User: What chemical problem does this site on the CdiI immunity protein domain-containing protein from Luteitalea sp. pose?

Model: It is mostly polar and rich in acidic residues, with glutamines and arginines among them. Water already satisfies such groups, so a binder must replace it with well-placed hydrogen bonds, salt bridges and close packing. All structures and binding effects here are computed, not measured, and may be mistaken.

User: Here is the target: MRSRKARTQGKRRRAKPVLVAVFPELTQVLQGYLHEDFGIEHGSAHEAIAAYRADASDEERARFNREVGRFLRMVHGARISAIRRILARDFRSAWAPRSVAELRSVLFDREDESKSL

And here is the starting helical minibinder, our first reference: MSPEELLERAERKIEEAKKLPAEERLKALKEILQEIGQDNLDFKASLAYVPEEKREELKERFSKEFIEKIKLAHKLIKEAKEEIKKQKQ

Modelled complex:
């Protein structure tokens, strides 16, 4: 798993990209805020993300939002069980969202799904 | 590594990070925070090798200690960010 020299070799020889390197701000949030005890510290996944957004700079929040968009496009159409597997194995995240709706709600920190218009 | 050793390592790394200039300190603290989170996850997984009757007590005890280190790292990250912002004005 760990890359030593930024494997610049061919594409077919890689098993898959190192997702923590592709998603650094998302990784920071998943590991530092949605950590194993986030429920005890923050109360809920939504509250953990709110804590992140309160701590983050404008630049960090913008980076996080872009990374969330990329991540959700990467897993578009996947079942939640596959997404949980990616979070656990590739990000080593303790957070296991129960549904794609929860995943989106927490990461976008949305209280209203009718945000369009 | 035992949870006591993981927590002691986290404390040492935080103390060393405090000696760094603000931008280097911010980077180090973010890495330390990720490591603490991973160590917490690994510790919780290791409870499978502890007698069942002791698992909840150990989990609760060390959850508090891991949370304290995480909160400290977050606080210091915030302080480093504010220092960097001030230096750029």
């Amino acid at each position: 798993m760990r890359s030593r020299k930024a494997r610049t070799q061919g594409k077919r020889r890689r098993a898959k990209p190192v997702l923590v390197a592709v998603f650094p701000e998302l990784t920071q949030v998943l590991q530092g805020y949605l950590h194993e005890d986030f429920g005890i510290e923050h109360g809920s996944a939504h509250e953990a993300i709110a804590a992140y957004r309160a701590d983050a700079s404008d630049e960090e929040r913008a980076r996080f939002n872009r990374e969330v968009g990329r991540f959700l496009r990467m897993v578009h159409g996947a079942r939640i069980s596959a997404i949980r597997r990616i979070l656990a194995r590739d990000f080593r995240s303790a957070w296991a969202p129960r549904s794609v709706a929860e995943l989106r709600s927490v990461l976008f920190d949305r209280e209203d799904e009718s945000k369009s218009l | 590594m035992s949870p006591e050793e993981l927590l002691e390592r986290a404390e040492r790394k935080i103390e060393e990070a405090k000696k760094l200039p603000a931008e280097e300190r911010l980077k180090a603290l973010k890495e330390i925070l990720q490591e603490i989170g991973q160590d917490n996850l690994d510790f919780k997984a290791s409870l499978a090798y502890v007698p069942e009757e002791k698992r909840e007590e150990l989990k609760e005890r060390f959850s508090k200690e891991f949370i304290e280190k995480i909160k400290l790292a977050h606080k210091l990250i915030k302080e480093a960010k504010e220092e960097i912002k001030k230096q750029k004005q």

What happens in the first round, when binder Gln38 changes to Lys?

Model: Predicted affinity decreases. Gln38, in helix 2, packs against target Gln31 and Arg92 and hydrogen-bonds to the arginine, including its backbone. Lysine keeps no lasting contact, perhaps because it cannot accept hydrogen bonds and shares the arginine's charge.

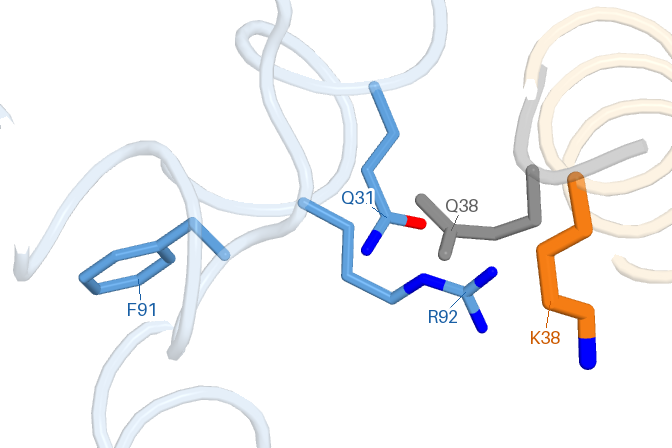
Gln38 to Lys near target Gln31, Phe91 and Arg92, with the old side chain gray, the new orange and target residues blue. Throughout, dashed lines are the polar contacts of just the one model drawn; some don't hold up in repeat predictions, and the text doesn't count them.

User: What about Asn40 to His, also in helix 2?

Model: Predicted binding is reduced. Histidine retains the hydrogen bond to target Asp37 and adds packing there and on Glu36, but binder Ile67 loses touch with target Glu41. The ring may shift the neighboring fit.

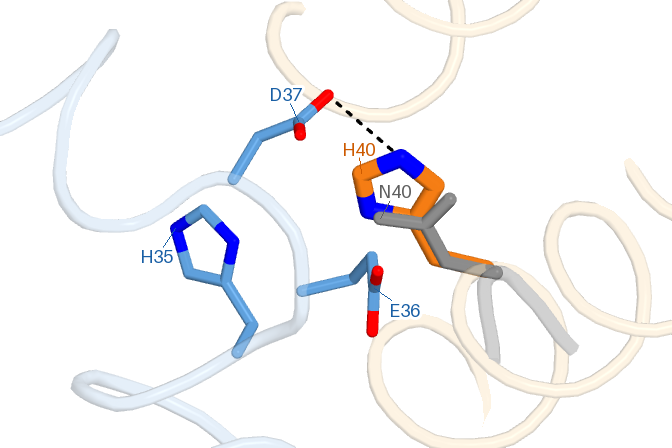
Asn40 to His, with target His35, Glu36 and Asp37.

User: And Lys44 to Thr with Ile67 to Lys?

Model: The modelled interface deteriorates sharply. In the reference, Lys44 leans on target Glu36 and forms a salt bridge with Asp37, while Ile67, in helix 3, rests against target Asp37, Ile40 and Glu41. The variant cannot be placed reliably, and either mutation could be responsible.

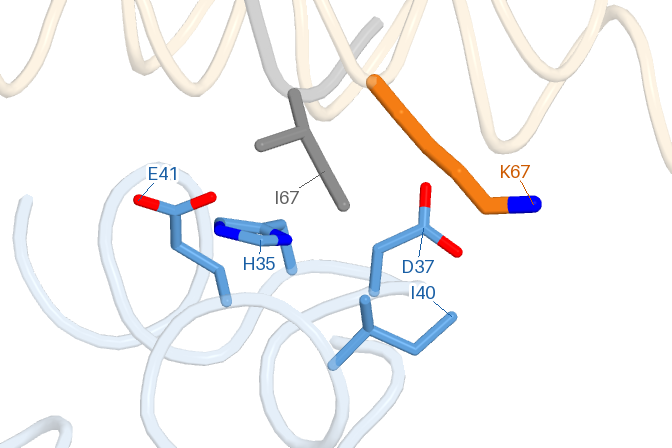
Ile67 to Lys, with target His35, Asp37, Ile40 and Glu41.

User: How does Lys71 to Tyr fare in helix 3?

Model: It is computed to be unfavorable. Lys71 lies against target Glu41, so tyrosine plausibly forfeits a helpful positive charge, though its own placement is uncertain.

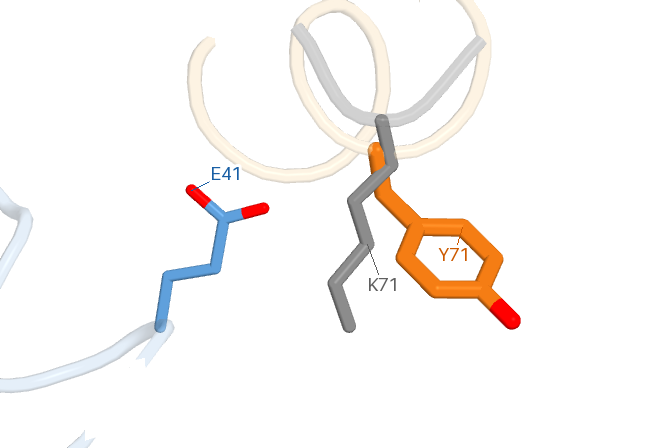
Lys71 to Tyr beside target Glu41.

User: Suppose helix 2 takes Lys30 to Trp and Gln34 to Ile.

Model: That design is expected to be a weaker binder. Both original residues touch target Gln28, and Lys30 pairs with target Glu60. No dependable arrangement emerges, but these hydrophobic replacements may suit the polar patch poorly.

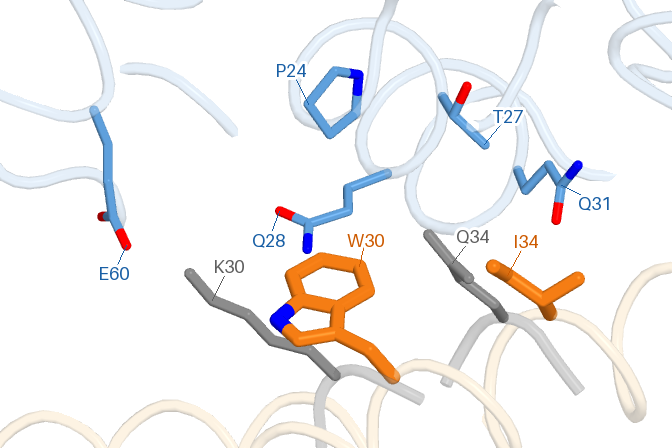
Lys30 to Trp and Gln34 to Ile, with target Gln28, Gln31 and Glu60.

User: What of Gln34 to Ser with Ile67 to His?

Model: Predicted affinity decreases greatly, and the binding geometry is unresolved. Serine may be too short to reach target Gln28, and histidine may fit poorly against target Ile40. Their effects cannot be separated.

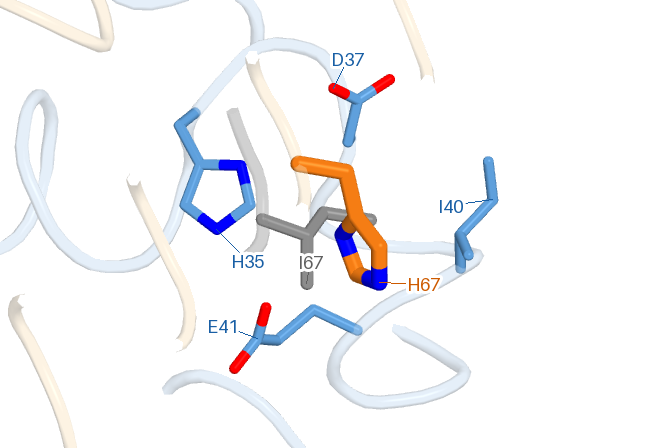
Ile67 to His, with target Asp37, Ile40 and Glu41.

User: And Asn40 to Ala with Ile67 to Met?

Model: Predicted binding is much reduced. Alanine cannot make asparagine's hydrogen bond to target Asp37, and methionine stays hydrophobic but lacks isoleucine's branching. Without a trustworthy model of the complex, either explanation remains open.

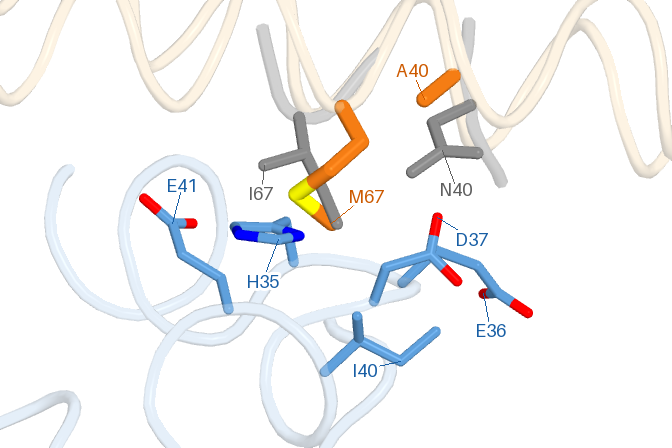
Ile67 to Met and Asn40 to Ala, with target Glu36, Asp37 and Ile40.

User: How about Gln34 to Asp with Ser63 to Gln?

Model: The pair is computed to be unfavorable. Ser63, in helix 3, hydrogen-bonds to target Asp37, which a longer side chain might overshoot. Aspartate meanwhile puts a charge where Gln34 meets target Gln28. The new contacts are uncertain.

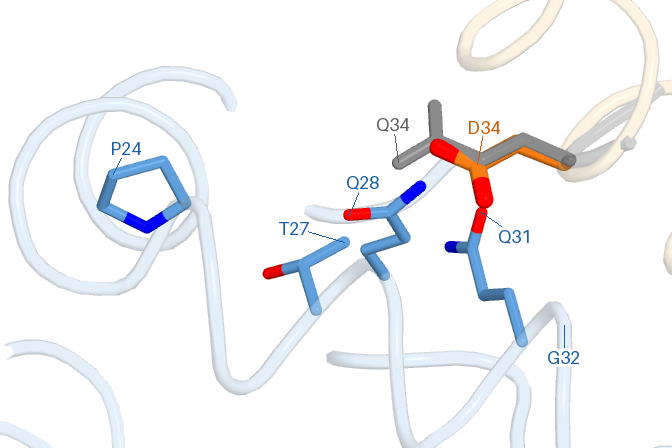
Gln34 to Asp, with target Thr27, Gln28 and Gln31.

User: What follows from Ile67 to Arg with His74 to Phe?

Model: The result is expected to be a far weaker binder, with no reliable position on the target. His74, in helix 3, hydrogen-bonds to target Tyr33 and the Gly32 backbone, which phenylalanine's ring cannot do. Losing Ile67's packing could matter too.

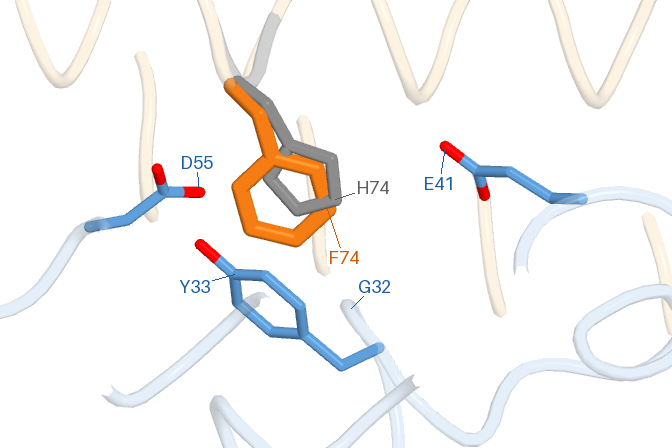
His74 to Phe overlaid on the earlier design's pose, with target Gly32, Tyr33 and Asp55.

User: What does Asp42 to Arg do in helix 2?

Model: The modelled interface deteriorates. Asp42's salt bridge to target Arg92 disappears, and the new arginine finds no stable partner, probably through charge repulsion. Binder Lys30 also loses target Glu60, and Gln38 loses target Gln31 and the Arg92 backbone.

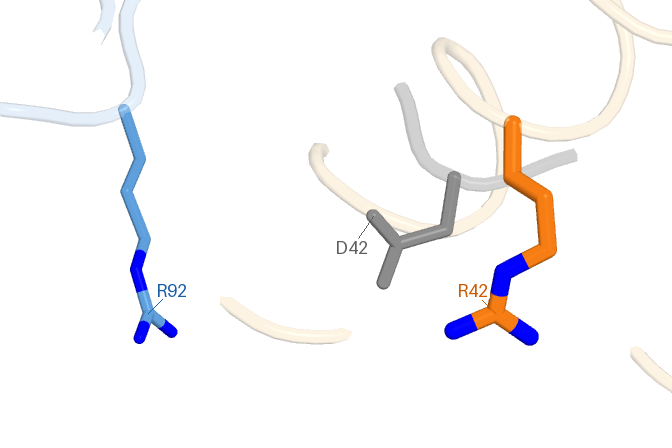
Asp42 to Arg beside target Arg92.

User: And Asn40 to Ser?

Model: Predicted affinity decreases. The hydrogen bond to target Asp37 survives, and binder Lys44 gains a salt bridge to target Glu36, so the contacts do not explain this result.

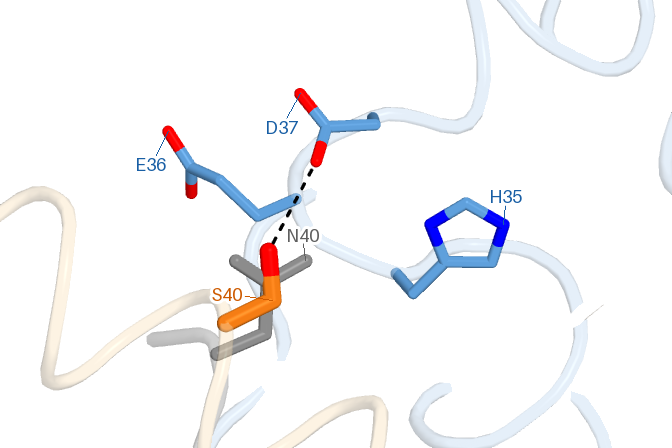
Asn40 to Ser, with target His35, Glu36 and Asp37.

User: What about Ile67 to Tyr alone?

Model: It is computed to be strongly unfavorable, and the complex is poorly defined. This round isolates position 67. With the earlier paired mutations, it suggests that isoleucine's compact, branched shape suits the surface around target Ile40.

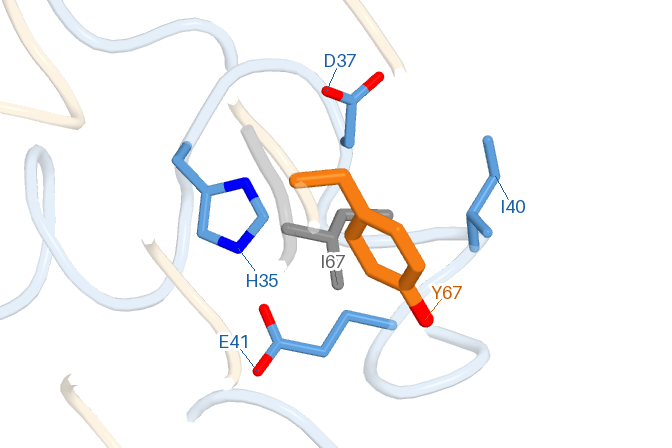
Ile67 to Tyr, with target His35, Asp37, Ile40 and Glu41.

User: How does Gln34 to Asn with Glu57 to Ser turn out?

Model: Predicted binding is improved, and this becomes the reference. Where Gln34 only packed on target Gln28, the shorter amide also hydrogen-bonds to it and touches Gln31. Binder Gln38 trades its hydrogen bonds with target Arg92 for one with Gln31. Position 57, in helix 3, has no lasting target contact either way, though this round cannot apportion credit.

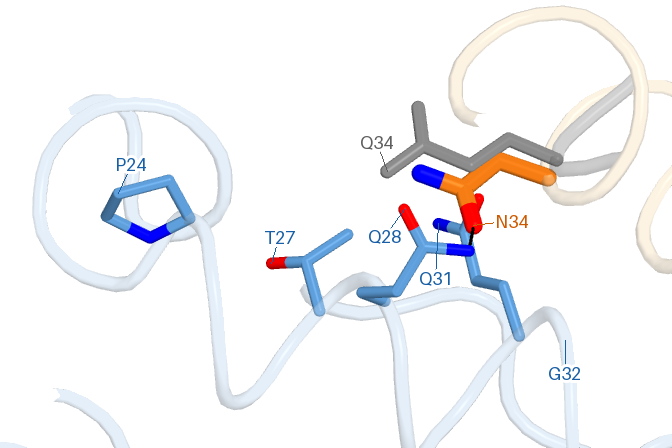
Gln34 to Asn, with target Gln28, Gln31 and Gly32.

User: What if Asn34 goes to Gln, keeping Ser57?

Model: Predicted affinity decreases steeply. Glutamine still packs against target Gln28 and Gln31, but its position loses the hydrogen bond to Gln28, and binder Gln38 loses its bond to Gln31. Asn34 therefore matters in this setting, probably through how it positions its amide.

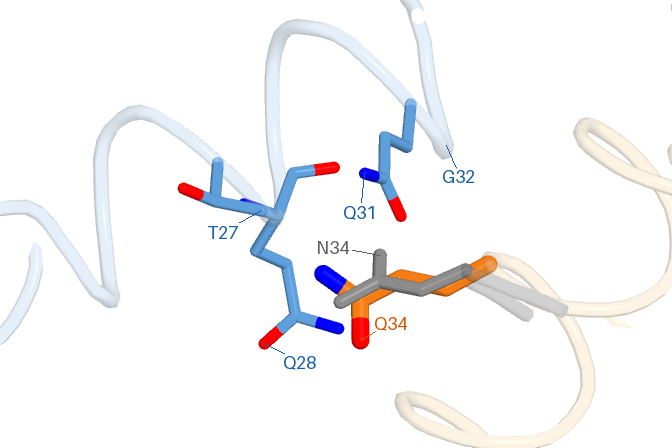
Asn34 to Gln, with target Thr27, Gln28 and Gln31.

User: And Asn34 to Lys with Lys44 to Leu?

Model: The modelled interface deteriorates badly, leaving no credible docking arrangement. Lysine replaces the amide bonded to target Gln28, and leucine cannot form the salt bridge with target Asp37. Either loss might contribute.

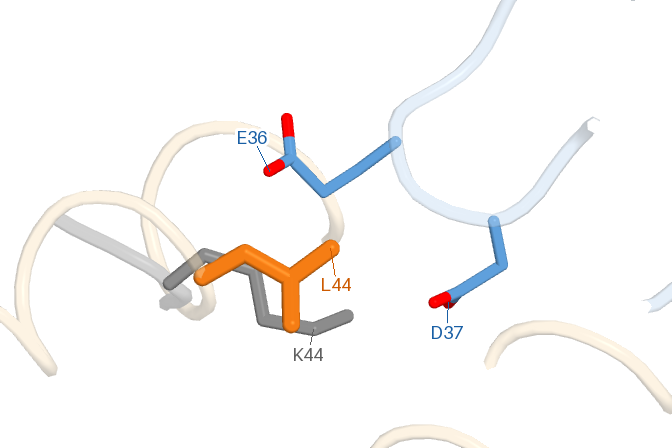
Lys44 to Leu overlaid on the earlier design's pose, with target Glu36 and Asp37.

User: What does Leu33 to Asn do in helix 2?

Model: This design is expected to be a stronger binder and becomes the reference. Leucine rests on target Gly32, whereas asparagine only grazes Gly32 and Gln28. Binder Leu41 gains packing on target Glu36 and Lys81 on target Glu60, while His74 loses its hydrogen bond to target Tyr33. The benefit may be indirect, as the local contacts hardly explain it.

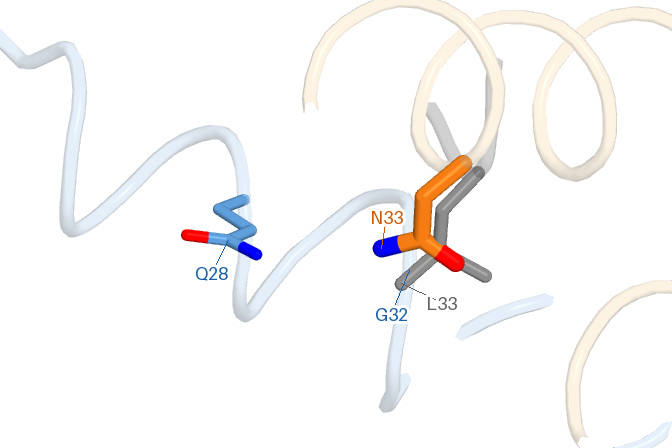
Leu33 to Asn, with target Gln28 and Gly32.

User: And Asn34 to Gln on this reference?

Model: The modelled interface improves, so the mutation is kept. In this reference, Asn34 packs on target Gln28 and Gln31 without a hydrogen bond. Glutamine restores the bond to Gln28, binder Asn33 gains bonds to target Gln28 and the Gly32 backbone, and binder Gln38 packs on target Arg92. The same mutation was strongly unfavorable beside Leu33, so the preferred amide length depends on its neighbor.

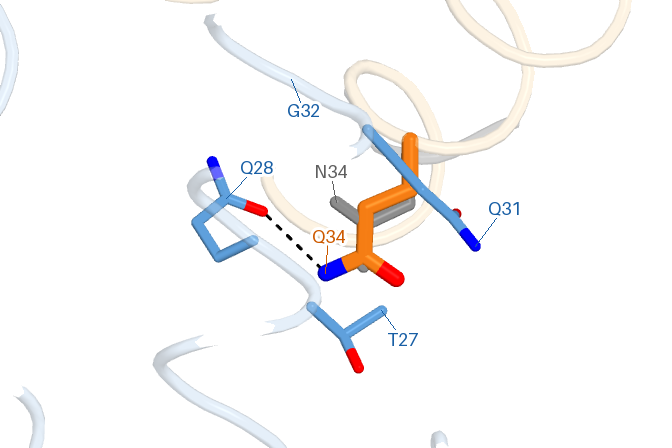
Asn34 to Gln, with target Gln28, Gln31 and Gly32.

User: Which design is best overall?

Model: This last one, whose predicted binding is greatly improved over the start, with a confidently modelled interface. It carries Leu33 to Asn and Glu57 to Ser, with position 34 back at glutamine.

Its sequence is: MSPEELLERAERKIEEAKKLPAEERLKALKEINQEIGQDNLDFKASLAYVPEEKRESLKERFSKEFIEKIKLAHKLIKEAKEEIKKQKQ

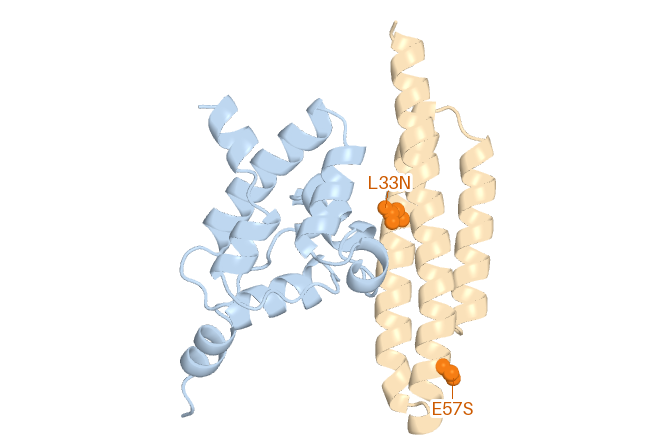
The final complex, with the target pale blue, the binder pale orange and side chains that differ from the start as orange spheres.

User: So what does this target want from a binder?

Model: The predictions favor neutral amides at binder positions 33, 34 and 38, hydrogen-bonding around target Gln28, Gln31 and Gly32, with 33 and 34 chosen together. They favor Ile67 against target Ile40, Asn40 near target Asp37, Asp42 opposite target Arg92, and Lys71 beside target Glu41.

The best model also pairs binder Lys44 with target Asp37, Lys78 with Asp55, and Lys30 and Lys81 with Glu60, while Ser63 hydrogen-bonds to target Asp37 and His74 to the target Gly32 backbone. None of these was mutated alone, so their individual importance is less certain.

The predictions argue against positive charges facing target Arg92, aromatic bulk at binder positions 67 and 71, and replacing Ile67 generally, since every variant without it is expected to bind far more weakly.